A leucine on one strand of the target, a ubiquitin-like domain-containing protein from Prunus, meets two helices of an 80-residue minibinder. All structures and binding outcomes here are computed, not measured.

Target: MWEDYDPNEIFDFDPFHHPDSNPPPETPLITFVWSGGESILLISLATQIIGVKQLILEVLRIPFPVERQELSWAGQFLRDELTLQDYNIPSETSIILLEKIKVTIYLEAGDIQYEYVIHDSTTIDQLKAKLHAEHDVVIENKVLRMGNAYLPDDAQLFAVGVVEGTTLYLVERFNA

Starting binder: SEKEEEKAYTEYIDLAQIVAAENPAEAARLLREAIERYGIKDKKIKQATKNIINYVRRLGAKDPEILRELDELEAKLESQ

Modelled complex:
């Protein structure tokens, strides 16, 4: 029985009916920090991470499909099958929300391409460094181009309009 | 206490979230009970509540009674 046994209010109120008579889990106020700003949700700690991702899409209208969402708390990515309670997430906390996006990068030859699934918060220079580290691609004096725009090295992908399915080209910095 | 009131409020909101897809009218009723029983002033809690109101509005979009109820609830929430 809930402790709000107020004699002025007689309700059959038990929003979290538990078969084993444990008290209902707390419902913290969670702030999601993402490329569009901050968004706020009241979420039961018993909620699985996959369910949190569904609420982010459906309740908050953040347009990241569940399979492309990644949640980060305290330096770790949260696993879909675990609950917020499993991570001991405190009330009134912030969770980082990232979108995993697929980006295709063409080298000047046009016959060579690399696909990456990366967070939308990745910077252009991090992406270039990944090309170099993973494929021995020469990146000195080169820039990434999207359409006709040369992308600044220090910009995050979301900030320059790179989205799921974007095609980029690695080109010489001085085409001028 | 204020902490106990806040806990009770958030339990109403969470239940409304759970039932909304199957019964938007019941979700709206739960939201009304939460908003009318508790004078929540916290800006973040009010915003989280507004997000749920909008969610229920989308689920009950074909029902003018539910839409009118949710409009009234949002107005009451903002006036607190």
């Amino acid at each position: 029985m809930w402790e709000d046994y107020d004699p002025n209010e007689i309700f059959d109120f038990d929003p979290f009916h538990h078969p084993d008579s444990n008290p209902p889990p707390e419902t913290p106020l969670i702030t999601f920090v993402w490329s569009g700003g901050e968004s706020i949700l009241l979420i039961s700690l018993a909620t699985q991470i996959i369910g949190v991702k569904q609420l982010i899409l459906e309740v908050l209208r953040i347009p990241f499909p569940v399979e492309r969402q990644e949640l980060s708390w305290a330096g770790q990515f949260l696993r879909d099958e675990l609950t917020l309670q499993d991570y001991n997430i405190p009330s009134e906390t912030s969770i980082i929300l990232l979108e995993k996006i697929k980006v295709t990068i063409y080298l000047e030859a046009g016959d060579i391409q690399y696909e990456y699934v990366i967070h939308d918060s990745t910077t252009i220079d991090q992406l270039k460094a990944k090309l170099h580290a993973e494929h021995d691609v020469v990146i000195e004096n080169k820039v990434l181009r999207m359409g006709n725009a040369y992308l600044p090295d220090d910009a995050q992908l979301f900030a320059v309009g790179v989205v799921e399915g974007t095609t980029l080209y690695l080109v010489e910095r001085f085409n001028a | 206490s204020e902490k106990e009131e806040e806990k009770a409020y958030t339990e109403y909101i969470d239940l409304a979230q759970i039932v909304a897809a199957e019964n938007p009218a019941e979700a709206a009723r739960l939201l009304r009970e939460a908003i009318e029983r508790y004078g929540i002033k916290d800006k973040k809690i009010k915003q989280a509540t507004k997000n749920i109101i909008n969610y229920v509005r989308r689920l009950g979009a074909k029902d003018p009674e539910i839409l009118r109820e949710l409009d009234e609830l949002e107005a009451k929430l903002e006036s607190q």

Binder Glu11, in helix 1, rests against target Phe16. What is the expected outcome of E11Y?

Result: Binding likely improves on the start, and the replacement is kept. The pose shifts and Tyr11 meets target Phe13, Pro24 and Pro25, whose rings probably suit an aromatic partner better than a charged one.

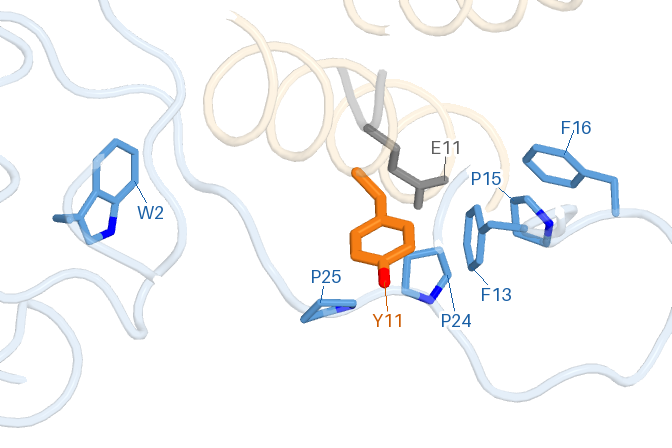
E11Y (old side chain gray, new orange), with target Phe13, Phe16, Pro24 and Pro25 in blue. Throughout, dashed lines are the polar contacts of just the one model drawn; the text counts only contacts that most of the models share.

Binder Ala21 and Asp42 lack steady contacts, Arg29 grazes target Ile10 and Phe11, and Asn51 touches target Leu60 and hydrogen-bonds to Ile40's backbone. Does binding survive A21L/R29F/D42L/N51E intact?

Result: No, it is predicted to weaken greatly. No reliable bound arrangement emerges. Glutamate cannot donate a hydrogen bond as asparagine can, which may matter, but no single replacement can be blamed.

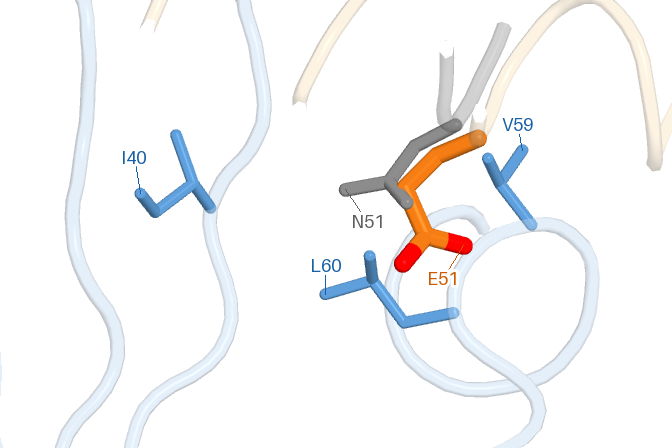
N51E, with target Ile40, Val59 and Leu60.

Binder Tyr55, in helix 3, lies against target Glu58 and Val59. Does the Y55F variant bind less well than the best design so far?

Result: Yes, predicted binding is weaker. Phenylalanine keeps both neighbours, so the contacts do not explain the hydroxyl's value.

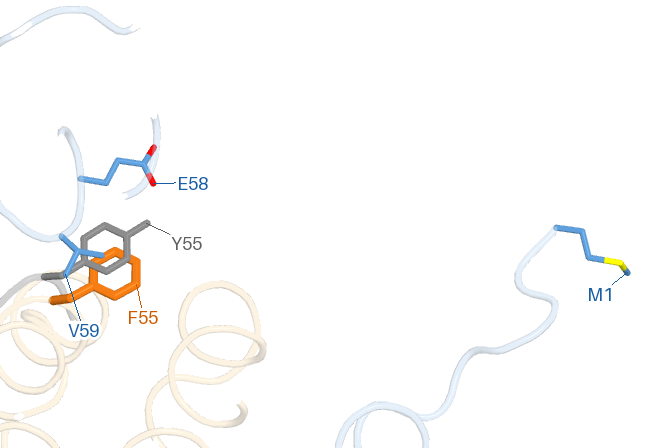
Y55F, with target Glu58 and Val59.

Binder Ile52, in helix 3, only brushes target Val59. How does I52T affect the bound state?

Result: The modelled complex is stabilised, and Thr52 is carried forward. The smaller, more polar threonine makes the same faint contact, leaving the gain unexplained.

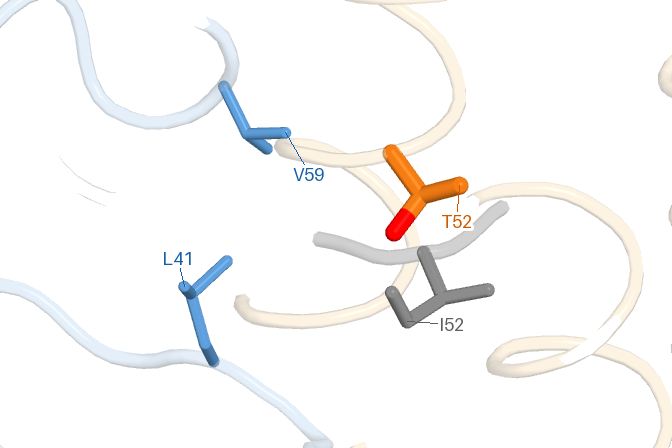
I52T, with target Leu41 and Val59.

Binder Thr10, in helix 1, sits against target Thr27 and Leu42. What is expected of T10A?

Result: Binding likely improves, making E11Y/I52T/T10A the best design so far. Alanine keeps both contacts, while binder Arg37 gains contact with target Asp14 and binder Lys44 forms a salt bridge with target Glu92. A smaller side chain may let the helices settle better.

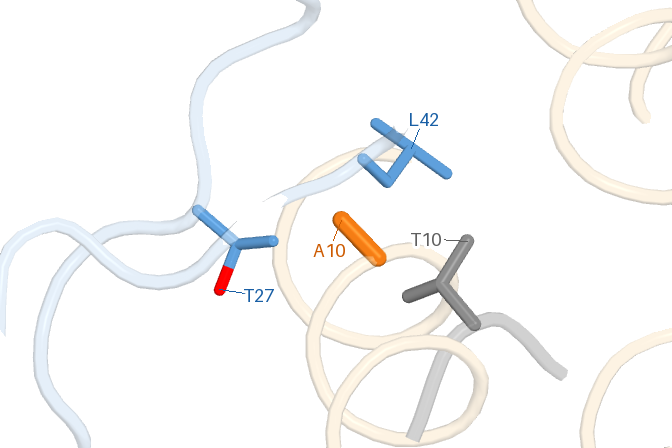
T10A, with target Thr27 and Leu42.

Binder Leu30, in helix 2, skims target Tyr5. Does binding survive L30I intact?

Result: Yes, predicted binding is about the same, so Leu30 stays. Isoleucine has no steady partner, and contacts with target Asp14 and Pro15 lapse elsewhere, apparently at little cost.

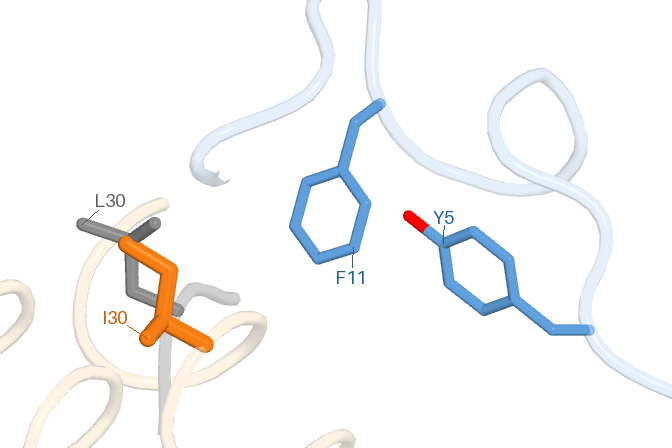
L30I, with target Tyr5 and Phe11.

Binder Arg58, in helix 3, hydrogen-bonds to the backbone of target Glu58 and Val59, and touches target Arg61 despite their like charges. Does the R58L variant bind less well?

Result: Yes, far less well in the prediction. Leucine still touches Arg61 but loses the hydrogen bonds, and links to target Phe13 and Asp14 also go. Those backbone bonds probably outweigh any charge repulsion.

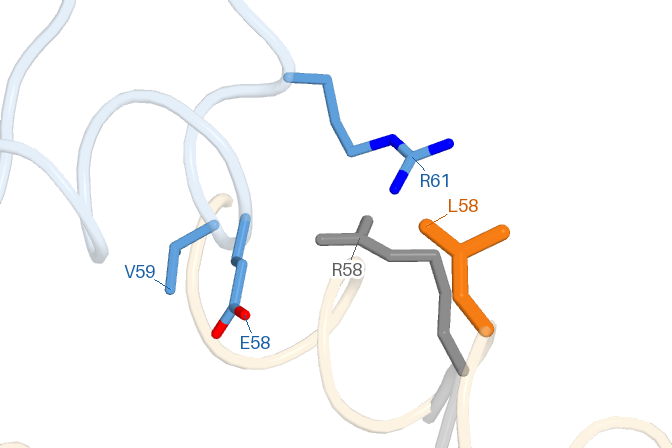
R58L, with target Glu58, Val59 and Arg61.

How does R58W, replacing that same backbone-bonding arginine, affect the bound state?

Result: The modelled complex is greatly destabilised. Tryptophan retains only the contact with target Arg61, and salt bridges to target Glu26 and Glu92 disappear elsewhere. As with leucine, hydrophobic bulk seems no substitute for arginine's hydrogen bonds.

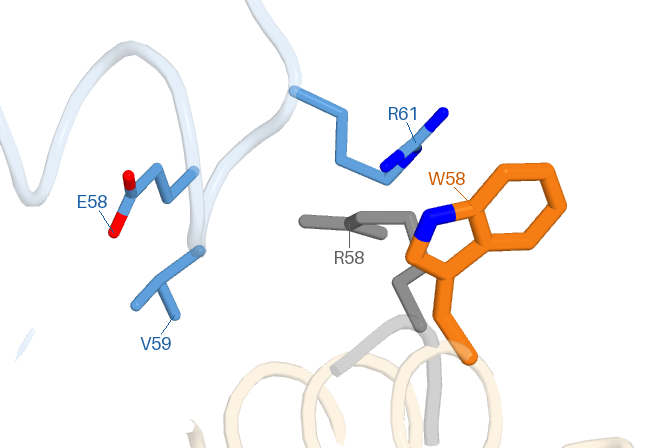
R58W, with target Glu58, Val59 and Arg61.

Binder Asp14, in helix 1, touches target Ser44 and hydrogen-bonds to its backbone. What is the expected outcome of D14E?

Result: Binding is likely much impaired. Glutamate keeps both interactions, but the pose shifts and binder Tyr11 and Tyr12 leave target Pro15. Accommodating the longer side chain may displace the helix.

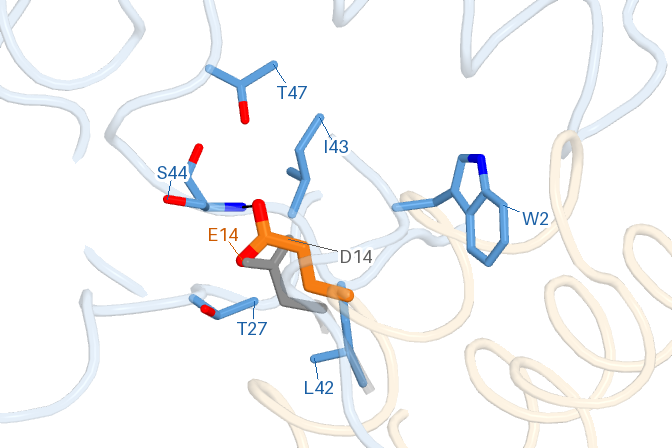
D14E, with target Thr27, Ile43 and Ser44.

Binder Val19, in helix 1, leans on target Tyr5. Does binding survive V19F intact?

Result: No, it is predicted to weaken. Phenylalanine finds no lasting contact, and links to target Phe13, Asp14 and Glu92 are lost elsewhere. The ring may be too bulky here.

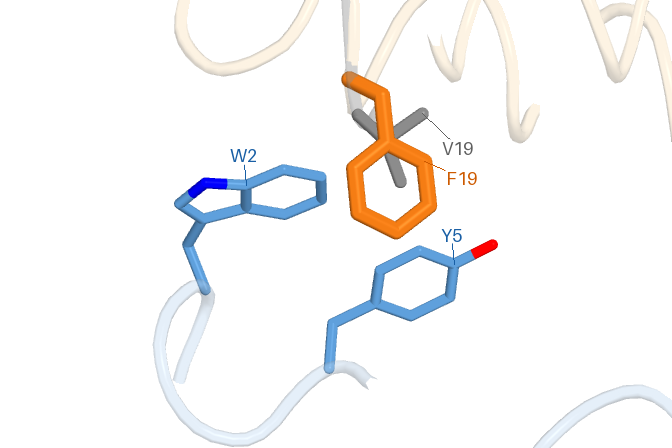
V19F, with target Trp2 and Tyr5.

Binder Lys44, in helix 3, lies along target Leu29 and Ile40 and pairs with target Glu92. Does the K44M variant bind less well?

Result: Yes, weaker binding is predicted. Methionine preserves the hydrophobic contacts, but the salt bridge goes and the pose shifts, suggesting that lysine's charged tip helps position the binder.

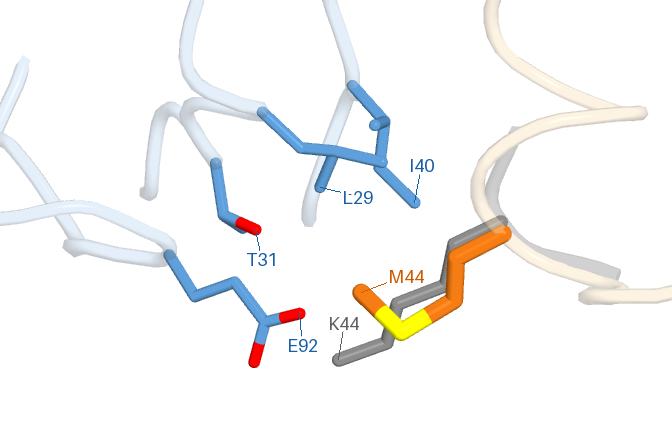
K44M, with target Leu29, Ile40 and Glu92.

Binder Leu15, in helix 1, just reaches target Tyr5. What does L15D do to the bound state?

Result: The modelled complex is destabilised. Aspartate makes no steady contact, the pose moves, and links to target Phe13 and Asp14 break. Aspartate's poor fit in helices may contribute.

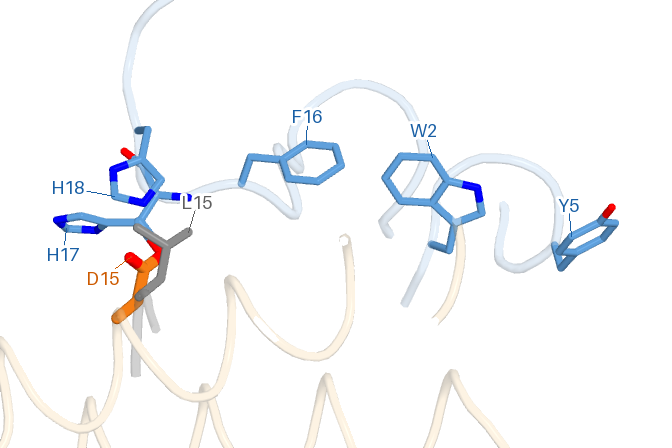
L15D, with target Trp2, Tyr5 and Phe16.

What is expected of V19I, which alters the binder valine resting on target Tyr5?

Result: Binding is likely comparable to the best design so far, and Val19 stays. The pose shifts and isoleucine loses Tyr5, as phenylalanine did. Size may therefore explain their difference better than that contact does.

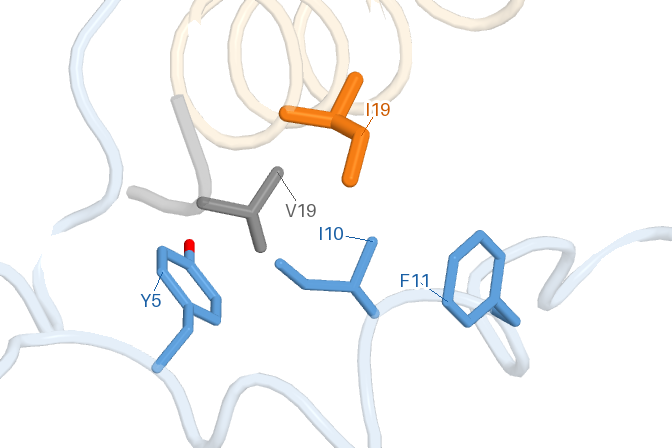
V19I, with target Tyr5, Ile10 and Phe11.

Binder Glu26, in helix 2, lightly touches target Tyr5 and Pro7. Does binding survive E26L intact?

Result: No, predicted binding weakens. Leucine reaches target Phe11, but binder Arg37 loses its packing and salt bridge with target Asp14, perhaps outweighing the gain.

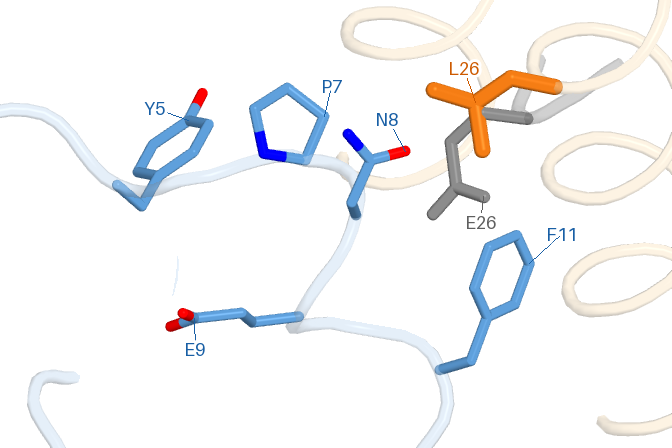
E26L, with target Tyr5, Pro7 and Phe11.

Binder Lys7 pairs with target Glu26, and binder Tyr12 touches target Pro15 and bonds to Phe13's backbone. Binder Asp14 holds target Ser44, while binder Glu26 grazes target Tyr5 and Pro7. Does the K7R/Y12L/D14N/E26L variant bind less well?

Result: No, it is predicted to bind better, and all four replacements are kept. Arg7 hydrogen-bonds to the backbone of target Pro24, Leu12 has no steady partner, and Asn14 keeps target Ser44 while adding Thr27 and Ile43. Binder Leu26, Arg29 and Leu30 meet target Pro7, Phe11 and Ile10, respectively. This broader packing may explain the gain, but no one replacement earns the credit. Since E26L fares worse alone, its effect may depend on the others.

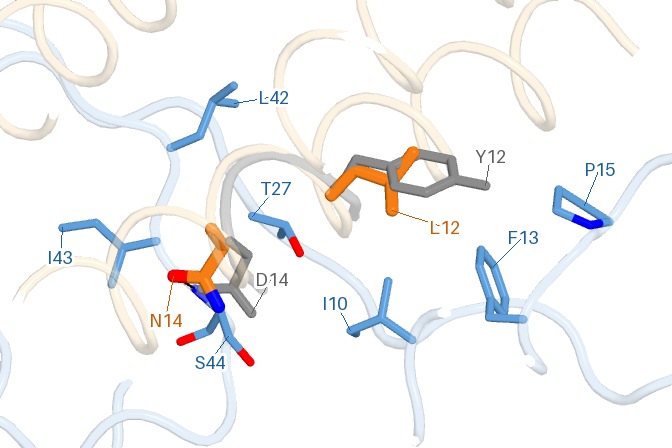
D14N and Y12L, with target Phe13, Pro15, Thr27, Ile43 and Ser44.

The best design overall carries K7R/T10A/E11Y/Y12L/D14N/E26L/I52T and is predicted to bind far better than the start, with a confidently modelled interface.

Final binder: SEKEEERAYAYLINLAQIVAAENPALAARLLREAIERYGIKDKKIKQATKNTINYVRRLGAKDPEILRELDELEAKLESQ

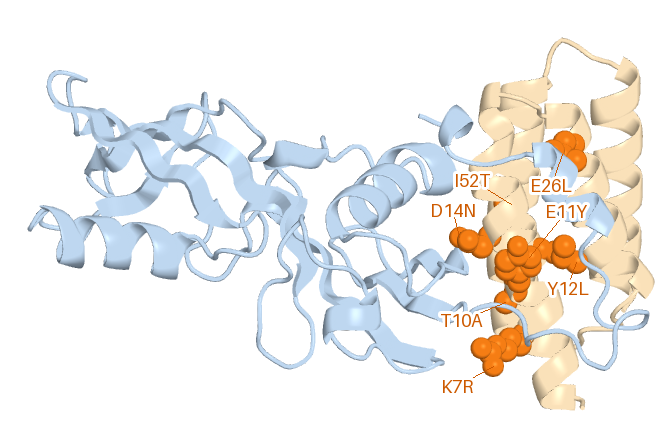
The final complex, with the target pale blue, the binder pale orange and side chains that differ from the start as orange spheres.

The predictions favor a binder that covers the target's hydrophobic Ile40–Leu42 strand with Ala10, Ile13 and Ala48, while Gln17 and Asn51 hydrogen-bond to its backbone. Of these, only position 10 is tested alone. In helix 1, they favor a small residue at 10, an aromatic at 11 facing target Phe13 and Pro24, and a short polar side chain at 14 beside target Ser44. In helix 3, they favor lysine at 44 for target Glu92, threonine at 52, tyrosine at 55, and arginine at 58 for the backbone of target Glu58 and Val59.

They weigh against hydrophobic replacements at binder positions 44 and 58, glutamate at 14, aspartate at 15, phenylalanine at 19 or 55, and leucine at 26 on its own.